The target is DUF892 family protein, from Gemmatimonadales bacterium; the sequence shown may be one domain of it.

Target sequence: MMTQEALGTYLNDHLAGSITAVEVLERAIESSEGSPLQSFLSELLEAIEDDQDLLRHLLKRIGVAESPLKKAGAWLAEKAGRPKLRDSGNPAAIGRLEMLEMLATGIYGKLALWRSLEVAASRHPELGDLDFEGLQRRAKEQHDSVEIHRLAAAREAL

Starting binder, a 63-residue minibinder: MTNEDLREIFHIPVRSMYIMRRAALERLKAAAGGERAEEIQREIDALDREYVRAMAGVDERWS

Predicted starting complex, target first:
């Protein structure tokens, strides 16, 4: 297997995860009308879409077709199958907590992506113009911002 | 956010993973023959059952 094929597979795996994240965000934004959460989720969506566009650009640059039919969101599906929350005092807050955990985990995966690409850049000149420090910093800032909202939901739910 | 909203939100990752896993298994089955293809079909059948249970679980959790 050529190393460029492995890079393409890795990029496609992350693209698939970002597609799921975008769908979750779009639905959550629709259901957060009139809430400060809506504004936050909208800003996060824009940032994730920018990174998604970068992934598509990188795939095009290395000549690998988009193939986002990979194992995205496995842990998210596992959480979604849990039993009814009968005795929760605030089921909406638990739902927000779990949704925000999905997003935080995905953003940590994006940070891992940028770190991996930074290590791989010496073997892939196509990656040489990426601002890895900036990408990593923004992913960390996005994660920290989600974490603020996630902990607020935890205080309400737990 | 209502229970209906949360139900729809949590359907998304379950459906996405199911679609991707099923497509991968179908490709493997198409490349296989005989007993191997039958084994893969049993995995597809198990995945289909898992999906139905997972979606019902989301429906119940956010009923």

Every structure described here is a computed model of target and binder together, and every binding outcome is a prediction drawn from such models, not a measurement.

The first variant makes two replacements in the starting design, P13V in the binder's first helix and W62F near the end of its second. It is predicted to bind better, and it becomes the parent. In the starting design, P13 packs against the target's L76, while W62 lies against the target's L85, P91 and G95. V13 keeps L76 and adds the target's A80 and M102; F62 gives up L85 but holds P91 and G95. Elsewhere, the binder's N3 side chain gains a hydrogen bond to the backbone of the target's A92, while a few contacts from M1, I12 and M20 disappear. A likely reason is that valine offers this greasy patch a well-matched apolar side chain, though the two replacements are not separated.

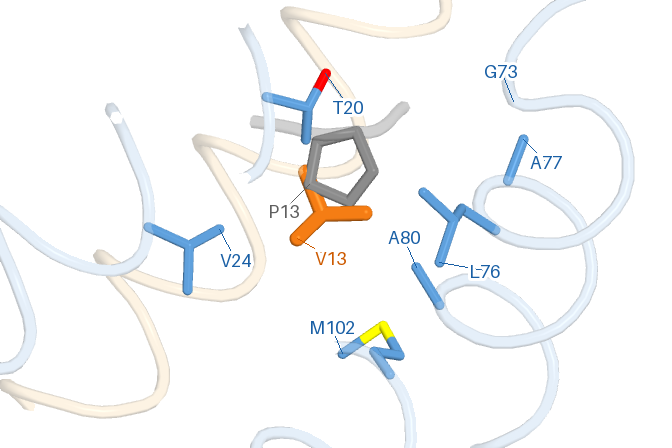
P13V, with the old side chain in gray, the new one in orange and the target's T20, V24, G73, L76, A77, A80 and M102 in blue. The close-ups each come from a single predicted structure, whose polar contacts are dashed; only those that persist from model to model count as bonds in the text.

The next variant carries T2E, E4P, L6F and V14A, all in the first helix or the loop just before it. Predicted binding is greatly reduced, so the parent stays. In the parent, L6 packs on the target's A92 and G95 and V14 on its A80, while T2 and E4 only graze A92 and R27. The model of the variant is too uncertain to show what replaces these contacts. Proline fits poorly inside a helix, so E4P may disturb the segment that positions its neighbors, but the other three replacements could contribute as well.

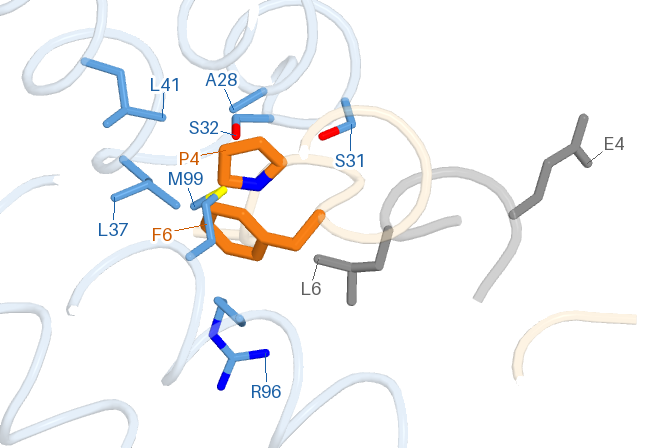
L6F and E4P, laid onto the parent's pose, with the target's A28, S31, S32, L37, L41, R96 and M99.

Another variant combines M1L, D5S, I9W and F62S. It is expected to hurt binding badly, and the parent is kept. M1 packs on the target's A28 and M99, and I9 sits among the target's R27, A28 and M99. D5 forms a salt bridge with the target's R27, and F62 covers P91 and G95. No reliable pose emerges for the variant, so its new contacts cannot be read. Serine carries no charge to pair with R27 and has little apolar surface to offer P91, which may explain part of the loss; the shares of M1L and I9W stay unknown.

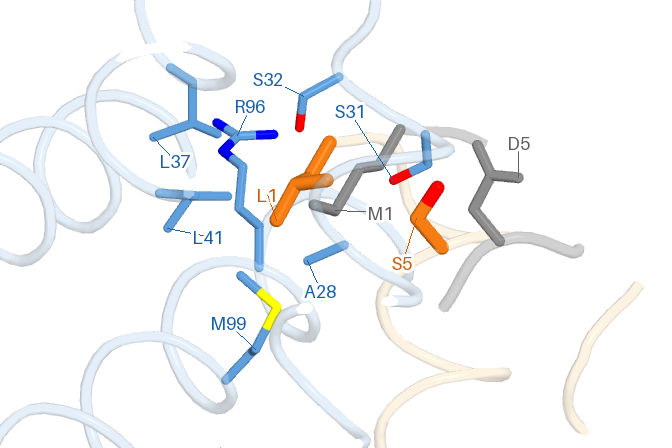
M1L and D5S, laid onto the parent's pose, with the target's A28, S31, S32, L37, L41, R96 and M99.

Two first-helix replacements come next, E4D and R27F, the latter at the binder's own R27 rather than the target's. Together they are predicted to be highly damaging, and the parent is unchanged. Both residues sit at the margin of the interface: the binder's E4 lightly touches the target's R27, and the binder's R27 lightly touches the target's P68 and L69. The modeled placement of the variant is not trustworthy. Contacts this slight do not explain so large a predicted loss, and the cause remains open.

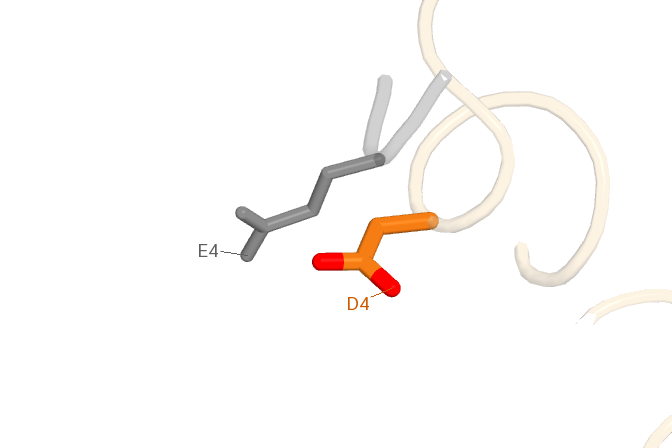
E4D, at a position with no target residue close enough to be drawn.

The following variant changes two positions farther along the first helix, S16N and M20G. It is predicted to strengthen binding, and it replaces the parent. S16 had a hydrogen bond to the target's T20; N16 keeps that bond, adds one to the target's E23 and packs on K70. M20 had packed on the target's A16 and L69, whereas G20 has no side chain to do so and instead forms a hydrogen bond between its backbone and that of K70. The longer, polar asparagine probably suits the polar pair T20 and E23 better than serine does, although M20G may share the credit.

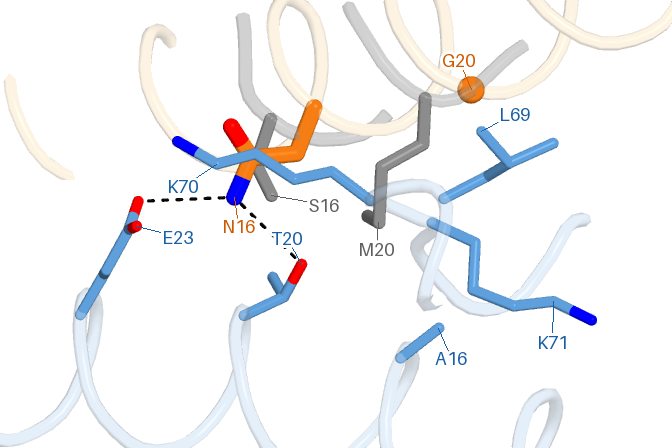
S16N and M20G, with the target's A16, T20, E23, L69, K70 and K71.

D5Q and I9Y are then tried together in the first helix. Predicted binding is far worse, and the parent carries on. In the parent, D5 pairs its negative charge with the target's R27 and also packs on S31, while I9 nestles among the target's V24, R27, A28 and M99. The variant yields no dependable pose. Glutamine is polar but uncharged, so it cannot replace the salt bridge, and that may be one source of the loss; tyrosine's greater bulk at position 9 may be another.

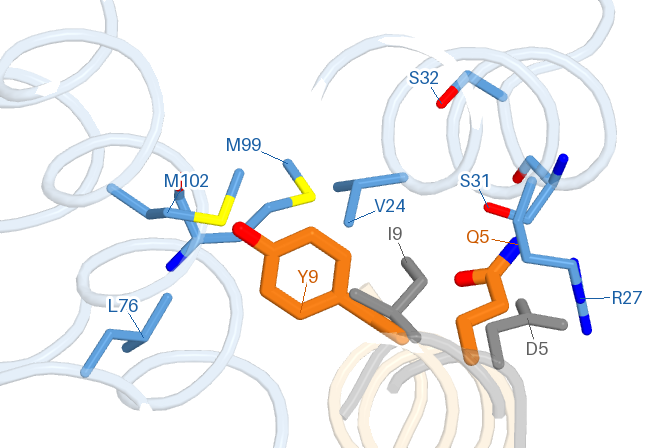
I9Y and D5Q, laid onto the parent's pose, with the target's V24, R27, S31, S32, L76, M99 and M102.

A variant with four replacements follows: T2D, L6M and F10Y toward the start of the binder, and E43Q in the second helix. It is predicted to bind better and becomes the parent. M6 rests on the same target residues as L6 did, A92, G95 and R96. Y10 still packs on the target's L76, A80 and G95, and it now hydrogen-bonds to E98, which F10 could only pack against. D2 grazes A92 as T2 did, position 43 has no steady contact in either design, and N3 regains its hydrogen bond to the backbone of A92. Tyrosine's added hydroxyl is a plausible source of the gain, but no variant tests it alone.

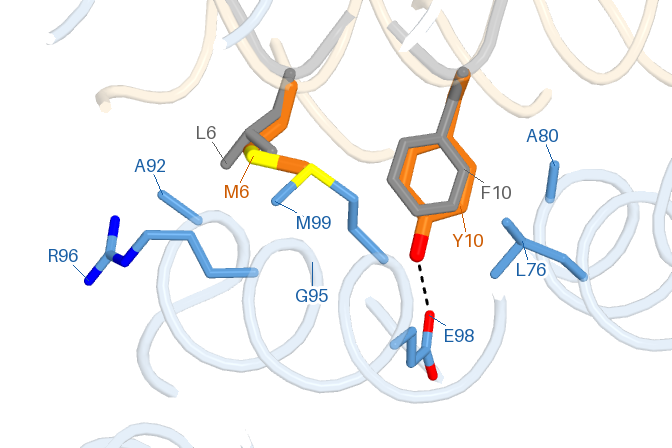
F10Y and L6M, with the target's L76, A80, A92, G95, R96, E98 and M99.

In the second helix, R61Q and F62I are introduced together. They are predicted to weaken binding greatly, and the parent stays in place. R61 forms a salt bridge with the target's E98; Q61 turns instead to the backbone of G81 and R82 and packs on P83. F62 had covered the target's P91 and G95, but I62 merely brushes R86. The binder's far end suffers too, as M1 and N3 lose their hydrogen bonds to the target. Giving up a charge pair and an aromatic contact at once fits the predicted loss, though the two effects cannot be divided.

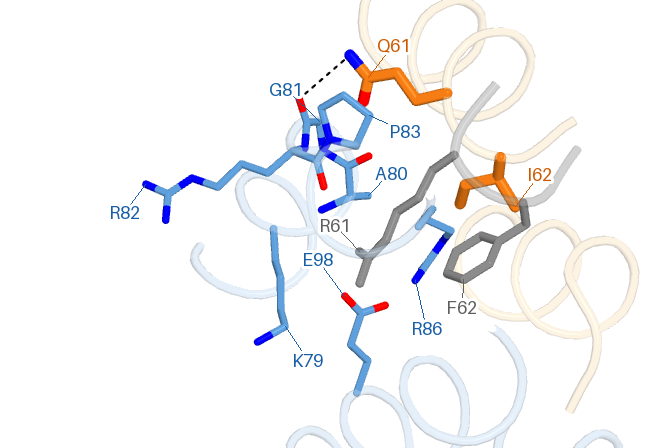
R61Q and F62I, with the target's K79, A80, G81, R82, P83, R86 and E98.

E4V, I12V, R15H and R61K make up the next variant. It is expected to hurt binding severely, so the parent remains. I12 packs on the target's E23 and R27, R61 has its salt bridge with E98, and E4 and R15 make only light contact with the target's R27 and E23. The variant's pose is too poorly defined to compare. Lysine keeps the positive charge at position 61, so loss of charge there is not the answer, and the contacts do not single out a cause.

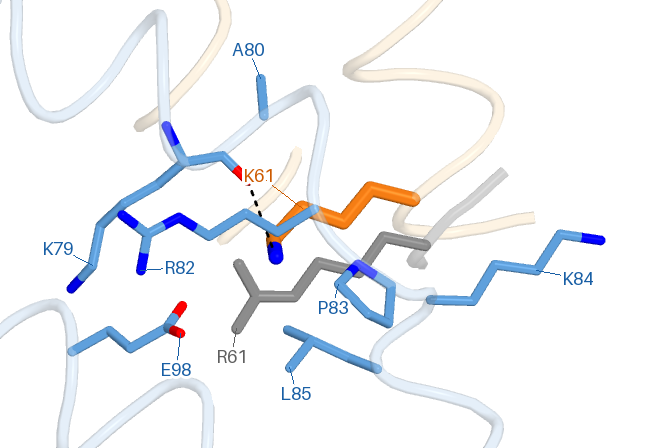
R61K, with the target's K79, A80, R82, P83, K84, L85 and E98.

Now N16L is paired with A24I, both in the first helix. Predicted binding is much reduced, and the parent is retained. N16 hydrogen-bonds to the target's T20 and E23 and packs on K70. L16 still lies against T20 and E23 but drops both hydrogen bonds and the contact with K70. A24 had lightly touched the target's L69, while I24 has no steady contact. An apolar side chain cannot satisfy the polar groups of T20 and E23, which probably matters here, with A24I as a possible contributor.

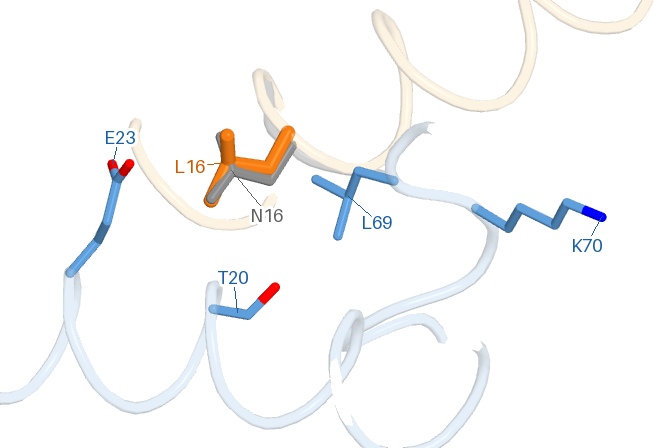
N16L, with the target's T20, E23, L69 and K70.

The same position is revisited with N16Q, this time alongside M6Q. The pair is predicted to be highly damaging, and the parent does not change. M6 packs on the target's A92, G95 and R96, and N16 holds T20 and E23 as before. The variant has no pose firm enough to interpret. Glutamine has the same amide group as asparagine on a longer chain, so N16Q is not an obvious culprit; a polar side chain in place of M6 may cost apolar packing, but the result does not separate them.

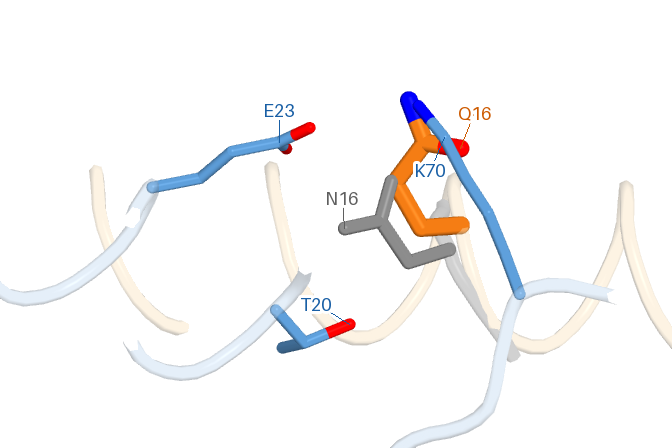
N16Q, laid onto the parent's pose, with the target's T20, E23 and K70.

M1L returns, now with I9N. Binding is predicted to be far weaker, and the parent is kept. M1 packs on the target's A28, S31, R96 and M99, and its backbone hydrogen-bonds to R96. I9 lies among the target's V24, R27, A28 and M99. What the variant does instead cannot be seen with any confidence. Asparagine is polar and poorly suited to a pocket lined by V24, A28 and M99, so I9N is a reasonable suspect, while the effect of M1L stays unclear.

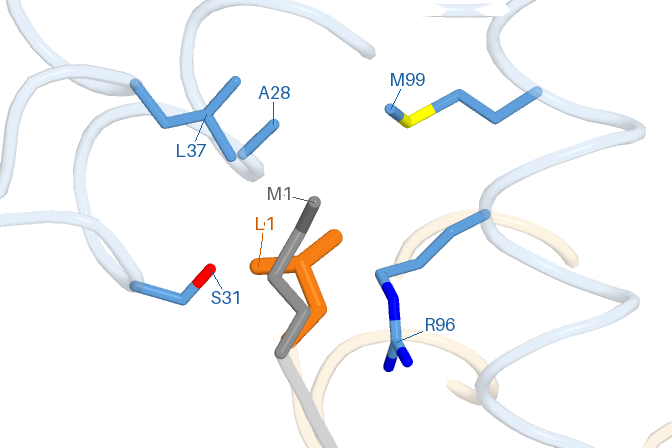
M1L, laid onto the parent's pose, with the target's A28, S31, L37, R96 and M99.

Four replacements come together in the next variant: E8K, V13A and M17I in the first helix, and G57D in the second. Predicted binding is reduced by a wide margin, and the parent holds. E8 has a salt bridge with the target's R27, V13 packs on L76 and A77, M17 packs on A72, A74 and A77, and G57 barely reaches A80 and P83. The modeled complex gives no clear view of the new side chains. E8K sets a positive charge near the positive R27, where repulsion is likely, but the other changes may also count.

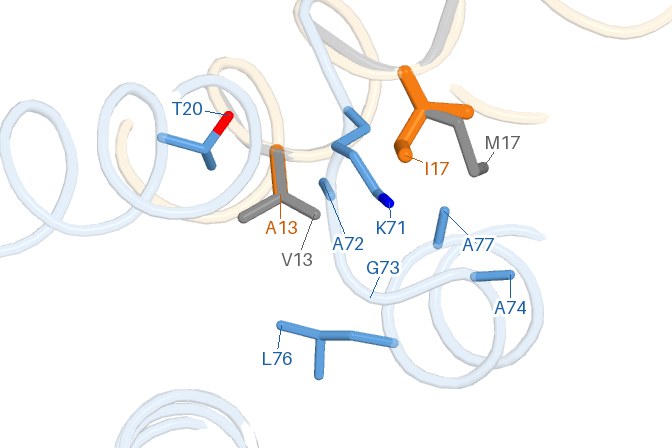
M17I and V13A, laid onto the parent's pose, with the target's T20, K71, A72, G73, A74, L76 and A77.

E8Y and R21G are tested as a pair in the first helix. The variant is predicted to bind far worse, and the parent stays. Y8 still packs on the target's R27 but has no charge for the salt bridge that E8 made. R21 had only grazed A74, and G21 only grazes K70. The whole binder shifts: D5 loses its packing on R27 and hydrogen-bonds to S31, while M1 and N3 lose their hydrogen bonds to R96 and A92. Loss of the charge pair at position 8 may underlie the shift, though R21G is not ruled out.

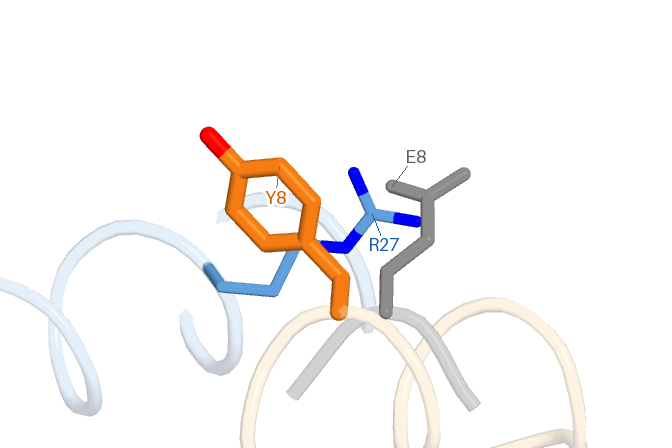
E8Y, with the target's R27.

Charged residues dominate the next set: M6E, E8D, E60R and R61D. Together they are expected to damage binding heavily, leaving the parent as it was. M6 has its packing on the target's A92, G95 and R96, E8 its salt bridge with R27, and R61 its salt bridge with E98, while E60 barely meets P83. The variant's pose cannot be relied on. R61D would put a negative charge where the parent pairs a positive one with E98, a likely source of repulsion, but three other changes accompany it.

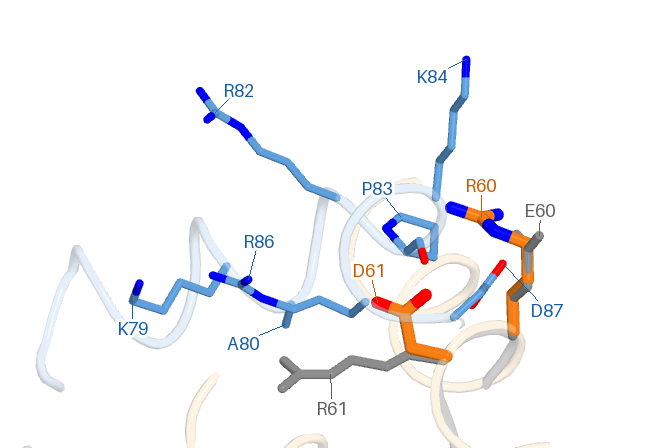
R61D and E60R, laid onto the parent's pose, with the target's K79, A80, R82, P83, K84, R86 and D87.

E4D, I9V, Y10H and V14I are combined in the first helix. They are predicted to weaken binding greatly, and the parent is not replaced. D4 touches the target's R27 as lightly as E4 did. V9 keeps V24, R27 and M99 but loses A28, and H10 packs only on E98, without the hydrogen bond or the contacts with L76, A80 and G95 that Y10 makes. I14 packs more firmly on A77 and A80 than V14 does, yet this does not rescue the variant. The smaller, more polar histidine probably covers the apolar surface less well, with the other changes as possible contributors.

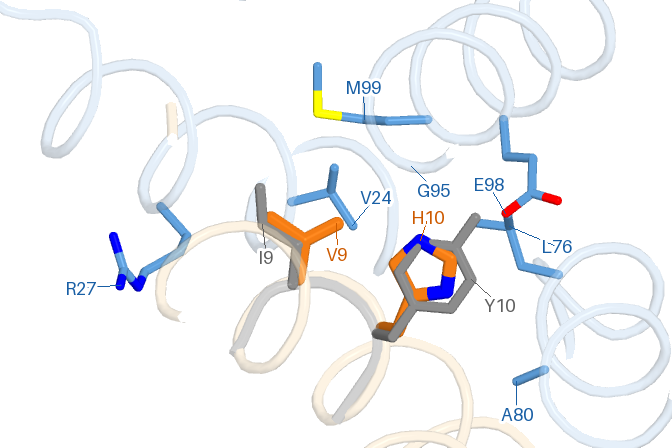
Y10H and I9V, with the target's V24, R27, L76, A80, G95, E98 and M99.

The best design overall is therefore the parent that arose from T2D, L6M, F10Y and E43Q, built on P13V, W62F, S16N and M20G. It is predicted to bind far better than the starting design.

Final binder: MDNEDMREIYHIVVRNMYIGRRAALERLKAAAGGERAEEIQRQIDALDREYVRAMAGVDERFS

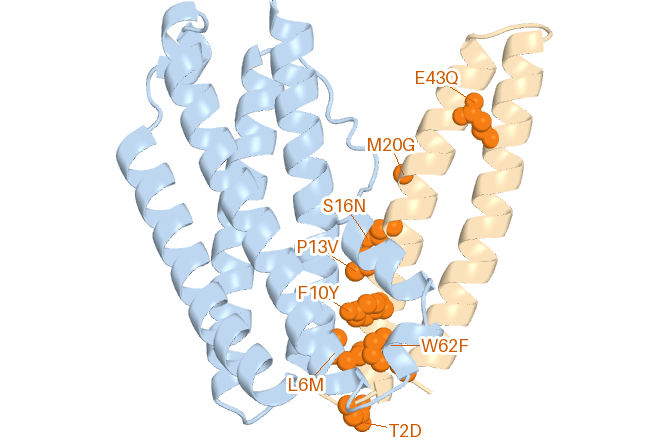
The whole final complex, with the target in pale blue, the binder in pale orange and the side chains that differ from the starting design as orange spheres.

The predictions favor a binder whose first helix does most of the work. Its apolar face, M1, M6, I9, V13 and M17, lies over a surface that includes the target's A28, L76, A77, A92 and M99, and it seems to need apolar side chains of fitting shape. At position 9, tryptophan, tyrosine, asparagine and valine all appear in variants predicted to be far worse, so isoleucine is the safest choice, though each came with other changes. At position 6, methionine and leucine fit the better designs, whereas phenylalanine, glutamine and glutamate appear only in poor ones. Position 10 favors an aromatic side chain, with tyrosine also able to hydrogen-bond to E98.

Around this face, charge and polarity should match the target. Acidic D5 and E8 suit its R27, and N16 suits T20 and E23, where leucine loses the hydrogen bonds. In the second helix, R61 pairs with E98, and F62 covers P91 and G95. Lysine at 61 and aspartate at 8 keep the charge yet sit in failed combinations, so charge alone may not be enough. What to avoid, on these predictions, is losing or reversing the charges that face R27 and E98, placing polar groups against the apolar patch, and trading F62 for serine or isoleucine. Since nearly every lesson comes from replacements made together, each is best treated as a lead to test one position at a time.